Changing a nanobody's contacts with an HPt domain, residue by residue

The target is an HPt domain-containing protein from Eubacteriales: MGLFEDLKQLDVDVDGGLKRIGGNEGLYKRLLNTFVKAMKAQQISPDFNTSDYEDVKEKAHAIKGTSGNLSITPVFEAYSQIMDLLRAEKPEEANEVLKKIIPVQDEIIACIEKYAE
The starting nanobody, numbered sequentially like the target, is: QVQLVESGGGLVQAGGSLRLSCAASRSISSALLIGWYRQAPGKQRELVADIDFMGDPRYADSVKGRFTIARDNAKNTAYLQMNSLKPEDTAVYYCNALDPEGPRFQLWGQGTQVTVSS

The two are predicted to dock like this:
Amino acid sequence: MGLFEDLKQLDVDVDGGLKRIGGNEGLYKRLLNTFVKAMKAQQISPDFNTSDYEDVKEKAHAIKGTSGNLSITPVFEAYSQIMDLLRAEKPEEANEVLKKIIPVQDEIIACIEKYAE
Amino acid sequence: QVQLVESGGGLVQAGGSLRLSCAASRSISSALLIGWYRQAPGKQRELVADIDFMGDPRYADSVKGRFTIARDNAKNTAYLQMNSLKPEDTAVYYCNALDPEGPRFQLWGQGTQVTVSS
């Protein structure tokens, strides 16, 4: 019922995220709203330049860090994979992972925004 | 261990200004939230202001419009600019950081005294 149940259905590790911050539900909700702002600020185009992707690496690193700190597991795992592929100089494969995570992360963002007041 | 050290407190006349600093011994870029609480003798500790990892501040109603919080990750420091001070602002001011990478949920400074004379 509500935000946390909907996020769990999207595979967000809500219980893990709450544990990281001492069980404070109000604080977790506030930080989830901040996560949405961070995601919008760090957007990576699925058309990024595969010959010059240092900016993409910086954004992917930031998204990986933020999603990991809040236990937003699907986003963390996808951007961990994207970072691994970019460091291995495989930007086309990283872009394929990016294309697949975008609808998932958009669903998570929309879920959080639905309950934002 | 990360340590938070407050400075900038002191005695000031009503209507005056002070700027508090909270210096961290290590990077604060991982801190999800940094803020200031205050406690007057015999009173409960109350939130004054905090600022999240995207730089969005929150203020207690009693200080809104008079106090400004800022965060400078490059200097590992948070600031509280306090203008139009009132005797009611007299308290010990504590810096607080929420750092999920530390061994504790929250980190607290030792506090700095602010005294506003009428």
């Amino acid at each position: 019922m509500g935000l946390f149940e909907d996020l769990k259905q999207l595979d967000v590790d809500v219980d893990g995220g709450l544990k990281r911050i001492g069980g404070n539900e109000g604080l977790y909700k506030r930080l989830l709203n901040t996560f949405v702002k961070a995601m919008k600020a760090q957007q990576i185009s699925p058309d990024f330049n595969t010959s010059d992707y240092e900016d993409v690496k910086e954004k992917a690193h930031a998204i990986k860090g933020t999603s990991g700190n809040l236990s937003i597991t699907p986003v963390f795992e996808a951007y961990s994979q994207i970072m691994d592929l970019l460091r291995a100089e495989k930007p086309e494969e990283a872009n394929e992972v990016l294309k697949k995570i975008i609808p998932v992360q958009d669903e998570i963002i929309a879920c959080i925004e639905k309950y934002a007041e | 261990q990360v340590q938070l050290v407050e400075s900038g407190g002191g005695l000031v006349q009503a209507g005056g200004s002070l700027r508090l600093s909270c210096a961290a011994s290590r990077s604060i870029s991982s801190a999800l939230l940094i803020g200031w609480y205050r406690q007057a003798p015999g009173k409960q500790r109350e939130l004054v202001a905090d600022i999240d990892f995207m730089g969005d501040p929150r203020y207690a109603d009693s200080v809104k419009g008079r106090f400004t919080i800022a965060r400078d990750n490059a200097k590992n420091t948070a600031y509280l600019q306090m203008n139009s001070l009132k005797p009611e602002d007299t308290a010990v001011y504590y810096c607080n950081a929420l750092d999920p990478e530390g061994p504790r949920f929250q980190l607290w400074g030792q506090g700095t005294q602010v005294t506003v004379s009428s």

Structures and outcomes alike are computed predictions, and no experiment has yet checked any of them.

1. The first variant places glutamate in place of Asp50. This binder residue sits in CDR2, the second of the nanobody's three variable loops, where its negative charge forms a salt bridge with the target's Arg30. Glutamate carries the same charge on a side chain one carbon longer. The predicted effect is neutral, so the starting design remains the reference. Glu50 keeps the salt bridge with Arg30, and the backbone of the binder's Ser30 gains a hydrogen bond to the target's Asn69. Preserving the charge probably preserves most of what this position offers.

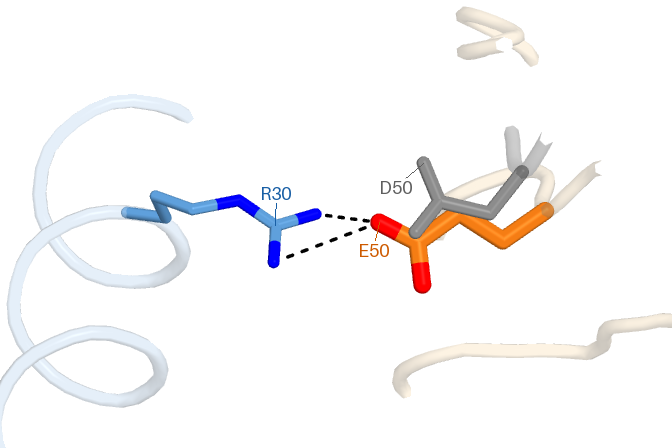
Glutamate in place of Asp50, with the old side chain in gray, the new one in orange and the target's Arg30 in blue. Each close-up shows one of several predicted models, with close polar atoms joined by dashes; the text goes by what most predictions agree on, which may be fewer bonds.

2. The next variant has serine in place of Pro100. This residue lies in CDR3, the third variable loop, and rests against the target's Asn69. The change trades a rigid, mostly nonpolar residue for a small polar one. Predicted affinity is essentially unchanged, and the reference stays as it was. Ser100 still touches Asn69 and now hydrogen-bonds to it, while its backbone forms a hydrogen bond to the target's Arg20. The contacts alone do not explain why these additions bring no predicted gain.

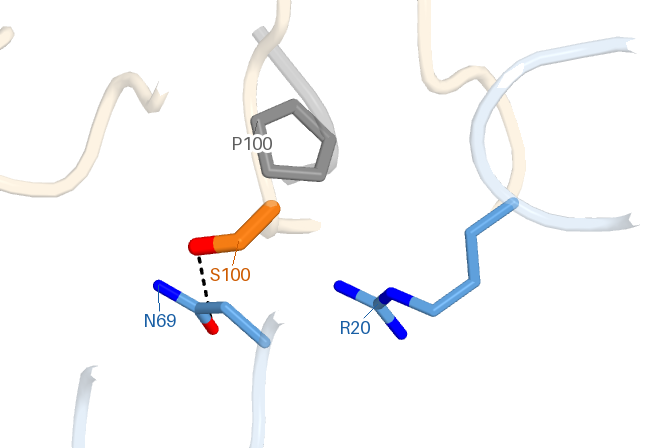
Serine in place of Pro100, shown with the target's Arg20 and Asn69.

3. Two neighboring CDR2 residues change together here: asparagine in place of Asp52, and tryptophan in place of Phe53. In the reference, Asp52 hydrogen-bonds to the target's Thr34 and packs against it, while Phe53 lies against Leu31, Thr34 and Thr66. The calculation neither favors nor disfavors the pair, and neither change is kept. Asn52 retains both contacts with Thr34. Trp53 gives up Leu31 but reaches Phe35 and Ala38, and the binder's Leu33 now packs on Arg30. One large aromatic ring may simply be standing in for another, though the separate effects cannot be told apart.

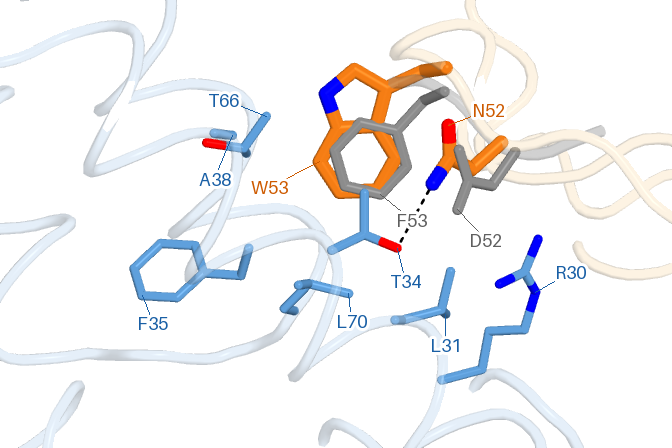
Asparagine in place of Asp52 and tryptophan in place of Phe53, with the target's Arg30, Leu31, Thr34, Phe35, Ala38, Thr66 and Leu70.

4. This variant returns to the CDR2 position facing Arg30, with serine in place of Asp50. The aspartate's salt bridge with that target residue cannot survive the change, because serine is uncharged, but serine is still polar. The computed ranking hardly moves, and Asp50 stays in the reference. Ser50 forms a hydrogen bond to Arg30. A polar partner for the arginine may therefore be enough here, with or without a full negative charge.

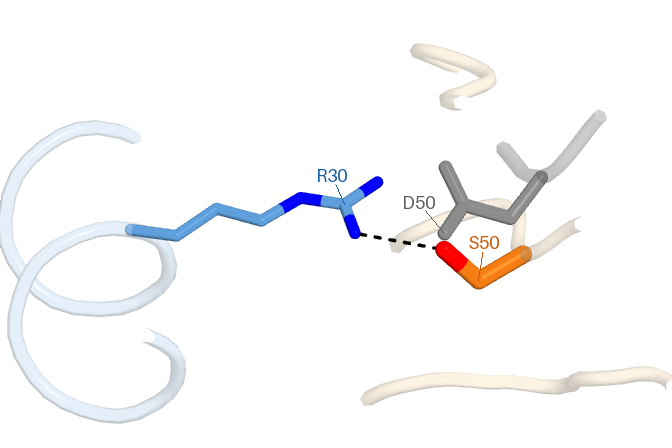
Serine in place of Asp50, beside the target's Arg30.

5. Tryptophan in place of Asp50 is combined with serine in place of Glu101. Asp50 again supplies the salt bridge to the target's Arg30, whereas Glu101, in CDR3, has no steady contact with the target. Together the changes are predicted to impair binding, and the reference is retained. Trp50 packs on the target's Leu27 instead of pairing with Arg30. Elsewhere, the binder's Leu33 gains contact with Leu31 as Phe53 loses it. Ser101 remains without a steady contact. Leaving Arg30 without its polar partner at position 50 is a likely cost, but the pair was not tested separately.

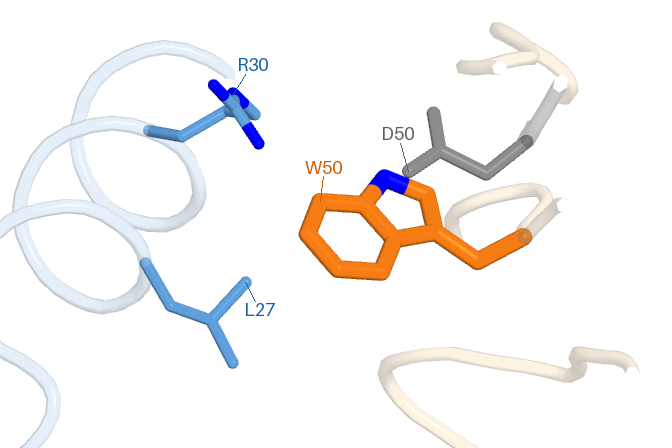
Tryptophan in place of Asp50, with the target's Leu27 and Arg30.

6. The change now moves to CDR1, the first variable loop, with arginine in place of Leu33. The leucine makes only marginal contact with the target's Leu27 and Arg30. Its replacement is long and positively charged. The predicted effect is strongly negative, and Leu33 is kept. The model does not settle on a dependable placement for this variant, so its new contacts cannot be read. A second positive charge near Arg30 would be expected to repel it, which may contribute to the result.

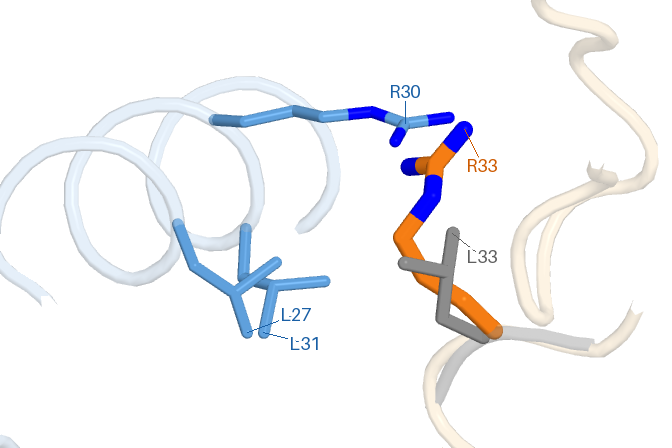
Arginine in place of Leu33, laid onto the earlier design's pose, with the target's Leu27, Arg30 and Leu31.

7. Phenylalanine in place of Leu98 alters a CDR3 residue that packs on the target's Leu27. Both side chains are hydrophobic, but phenylalanine is larger and aromatic. The change is predicted to improve binding, and Phe98 becomes part of the reference. It covers Leu31 as well as Leu27, and the whole pose shifts. The binder's Leu32 now packs on Thr34 and Thr66, and Leu33 on Arg30, while Asp52 loses its contacts with Thr34 and Phe53 its contact with Leu31. Broader hydrophobic coverage by the ring is a plausible reason, although the shift makes the benefit hard to assign to one contact.

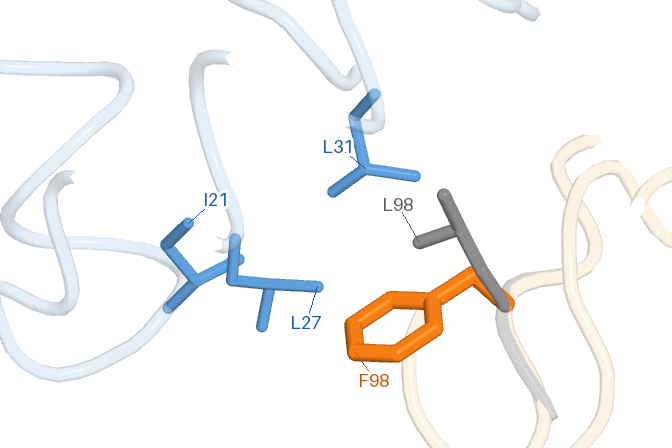
Phenylalanine in place of Leu98, with the old binder laid onto the new pose and the target's Ile21, Leu27 and Leu31.

8. With Phe98 in place, the next variant has isoleucine in place of Pro100. In the shifted pose this CDR3 proline packs on the target's Thr66. Isoleucine is a flexible, branched hydrophobic residue. Predicted affinity is higher, and Ile100 joins Phe98 in the reference. The new side chain packs on Gly65, and the neighboring Glu101 gains a hydrogen bond to the target's His61. The larger hydrophobic side chain may suit this surface better than proline does.

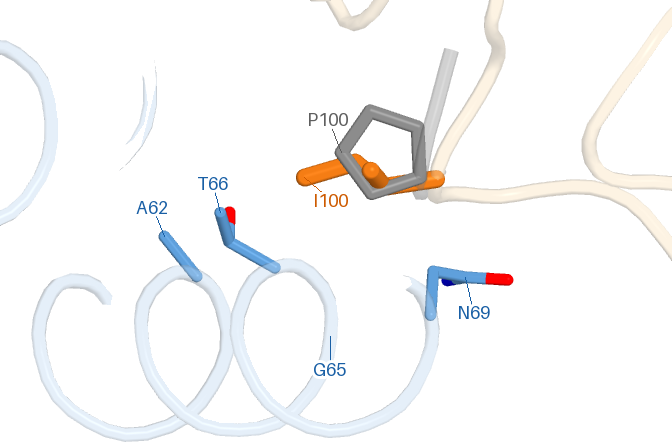
Isoleucine in place of Pro100, with the target's Ala62, Gly65, Thr66 and Asn69.

9. Two well-separated residues change at once: glutamine in place of Met54, in CDR2, and methionine in place of Gln106, in CDR3. Met54 packs on the target's Lys37, while Gln106 only grazes Arg20, Ile21 and Leu27. The combination is favored by the calculation, and both changes enter the reference. Gln54 still packs on Lys37, and Met106 packs firmly on Ile21. A hydrophobic side chain beside Ile21 is a sensible match, but the two contributions cannot be separated.

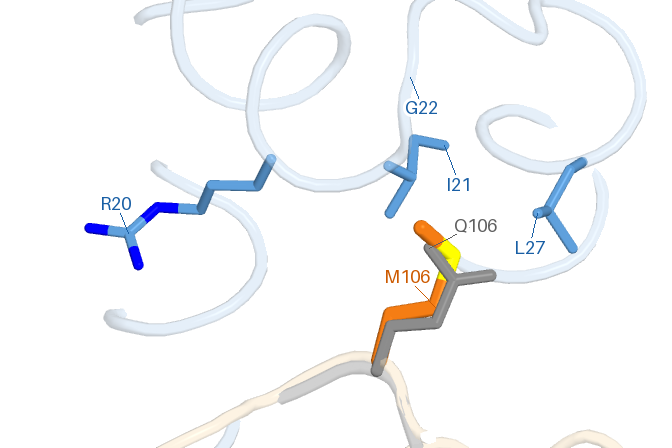
Methionine in place of Gln106, with the target's Arg20, Ile21, Gly22 and Leu27.

10. Glutamate in place of Gln54 tests a negative charge at the CDR2 position just altered. The glutamine packs on Lys37, a positively charged target residue, and glutamate is nearly the same size. The variant is predicted to bind about as well as the reference, which keeps Gln54. Glu54 also packs on Lys37, but the model shows no salt bridge between them. Without that pairing, the added charge appears to bring little.

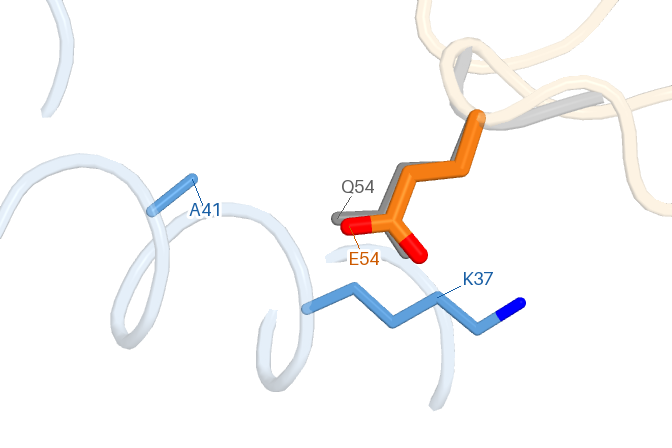
Glutamate in place of Gln54, with the target's Lys37 and Ala41.

11. Arginine in place of Asp52 reverses a charge in CDR2. In the current reference, Asp52 forms a salt bridge with the target's Lys37. The change is predicted to diminish binding by a wide margin, so Asp52 stays. Arg52 hydrogen-bonds to Thr34 and packs on both Thr34 and Lys37, yet it brings its positive charge close to that of the lysine. Replacing an attraction with a repulsion is the likely reason, and the added contacts do not appear to compensate.

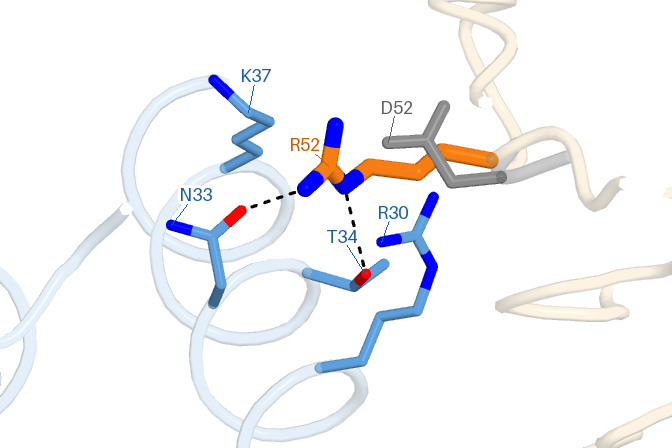
Arginine in place of Asp52, with the target's Arg30, Asn33, Thr34 and Lys37.

12. This variant has leucine in place of Glu101, in CDR3. The glutamate now has only a fleeting contact with the target's His61, and leucine swaps its charge for a hydrophobic side chain. The calculation sees no meaningful difference, and Glu101 is retained. Leu101 touches His61 just as lightly, while the neighboring Ile100 gains contact with Ala62. A side chain so loosely engaged probably has little influence on the predicted interface.

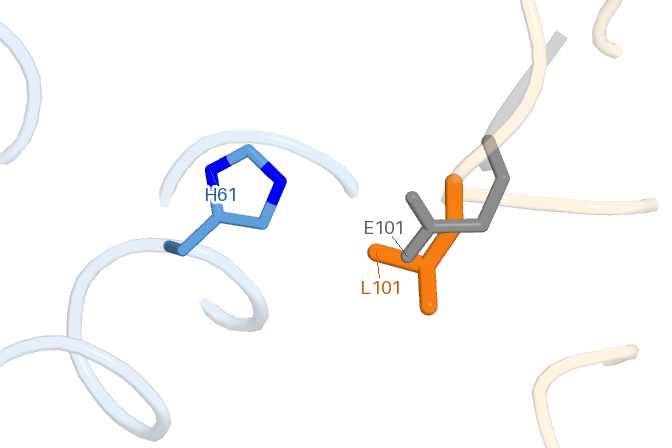
Leucine in place of Glu101, beside the target's His61.

13. Two adjacent CDR3 residues change together: arginine in place of Phe98, and proline in place of Asp99. Phe98 packs on the target's Ile21, Leu27 and Leu31, while Asp99 lies at the edge of Asn69. Predicted affinity is much lower, and neither change is carried forward. Arg98 makes only slight contact with Ile21 and Leu31. The backbones of Pro99 and Ile100 gain hydrogen bonds to Asn69, but Phe105 loses Leu31 and Leu70. Putting a charged side chain against a hydrophobic patch is a likely problem, though proline's share is unknown.

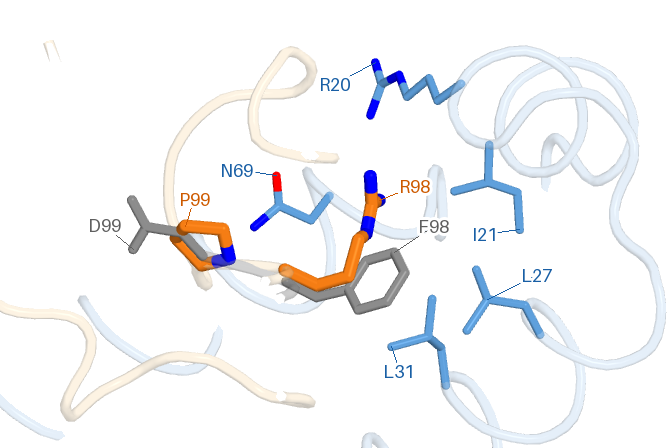
Arginine in place of Phe98 and proline in place of Asp99, with the target's Arg20, Ile21, Leu27, Leu31 and Asn69.

14. Tyrosine in place of Leu33 revisits CDR1. In the current reference, the leucine packs on the target's Arg30 and Leu31. Tyrosine is bulkier and aromatic, with a polar hydroxyl group. Binding is predicted to be severely impaired, and Leu33 remains. Tyr33 itself touches Leu27, Arg30 and Leu31, but its neighbors rearrange: Leu32 loses Leu31, Phe98 exchanges Leu27 for Asn69 and Leu70, and Phe105 loses Ile21. The binder's Arg104 also comes near the target's Arg20, a like charge. The extra bulk may be disturbing the surrounding hydrophobic contacts.

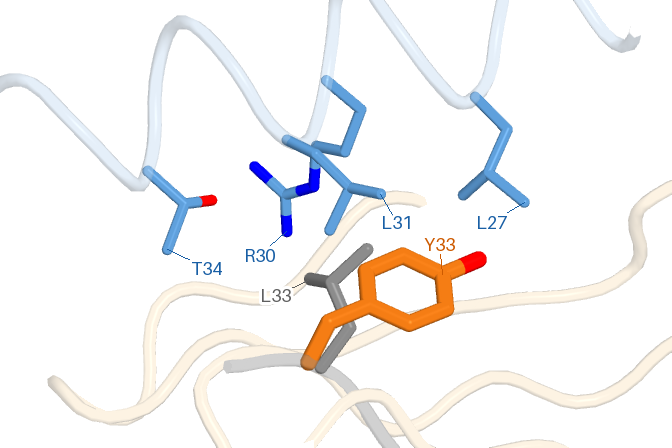
Tyrosine in place of Leu33, with the target's Leu27, Arg30, Leu31 and Thr34.

15. Valine in place of Ile100 makes a small trim in CDR3. The isoleucine packs on the target's Gly65 and Thr66, and valine is also branched and hydrophobic but one carbon shorter. The predicted effect is negligible, and Ile100 stays in the reference. Val100 packs on the same two residues. The shared shape and hydrophobic character probably explain the similar result.

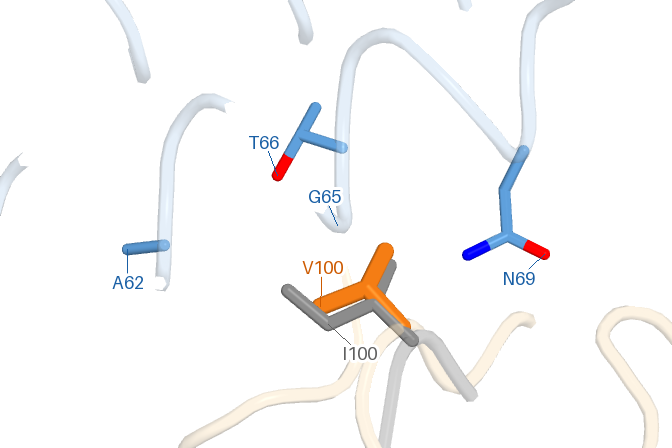
Valine in place of Ile100, with the target's Ala62, Gly65, Thr66 and Asn69.

16. The last variant has valine in place of Pro57, in CDR2. The proline lies at the fringe of the interface, with slight contact to the target's Arg30. Valine is similarly nonpolar but less rigid. Predicted binding is much the same, and Pro57 is kept. Val57 touches Arg30 no more firmly. Nearby, Asp56 gains a salt bridge with Arg30, while Leu32 loses its packing on Leu31. These opposing shifts may roughly cancel.

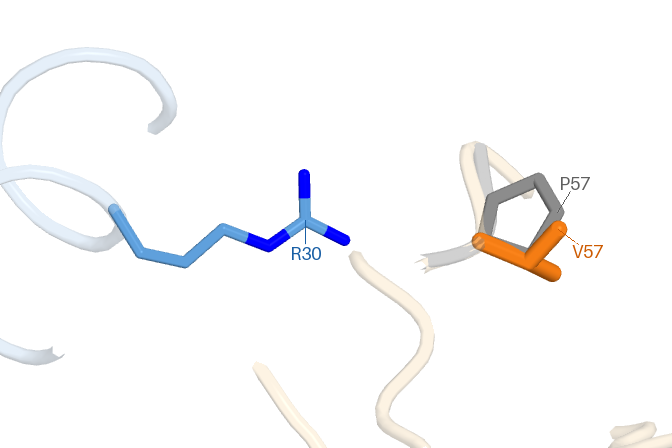
Valine in place of Pro57, beside the target's Arg30.

The best design overall is therefore the reference reached in the ninth paragraph. It carries phenylalanine at 98, isoleucine at 100, glutamine at 54 and methionine at 106, and its predicted affinity is far higher than that of the starting nanobody: QVQLVESGGGLVQAGGSLRLSCAASRSISSALLIGWYRQAPGKQRELVADIDFQGDPRYADSVKGRFTIARDNAKNTAYLQMNSLKPEDTAVYYCNAFDIEGPRFMLWGQGTQVTVSS

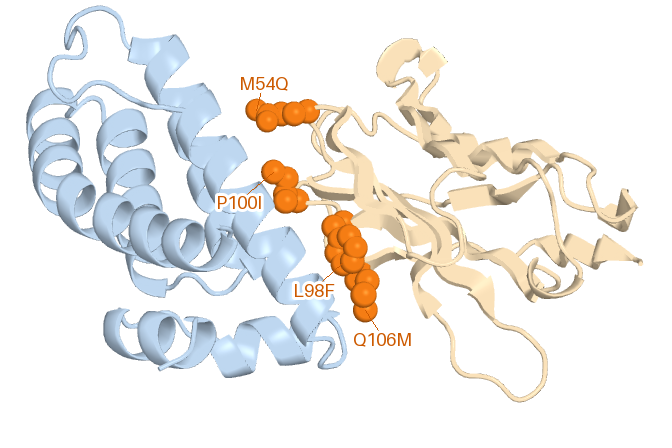
The whole final complex, with the target in pale blue, the binder in pale orange and the side chains that differ from the start as orange spheres.

For this target, the predictions favor a hydrophobic center with polar or negatively charged residues around it. In CDR3, position 98 suits a large aromatic side chain against Ile21, Leu27 and Leu31, and position 100 a branched hydrophobic one near Gly65 and Thr66. Phe105 extends this surface, and a hydrophobic residue at 106 looks promising beside Ile21, although its gain arrived together with the change at 54. In CDR1, leucine at 33 is the safest choice, since both arginine and tyrosine are predicted to be costly there.

In CDR2, position 50 should offer Arg30 a polar partner: aspartate, glutamate and serine rank alike, while tryptophan fares worse in a paired change. Aspartate at 52 answers Lys37, and a positive charge there is best avoided. Position 54 accepts glutamine or glutamate. Positions 57 and 101 seem tolerant and offer little leverage. Above all, the predictions speak against positive charges facing Arg30 or Lys37, against a charge in the hydrophobic center, and against bulk that displaces neighboring contacts.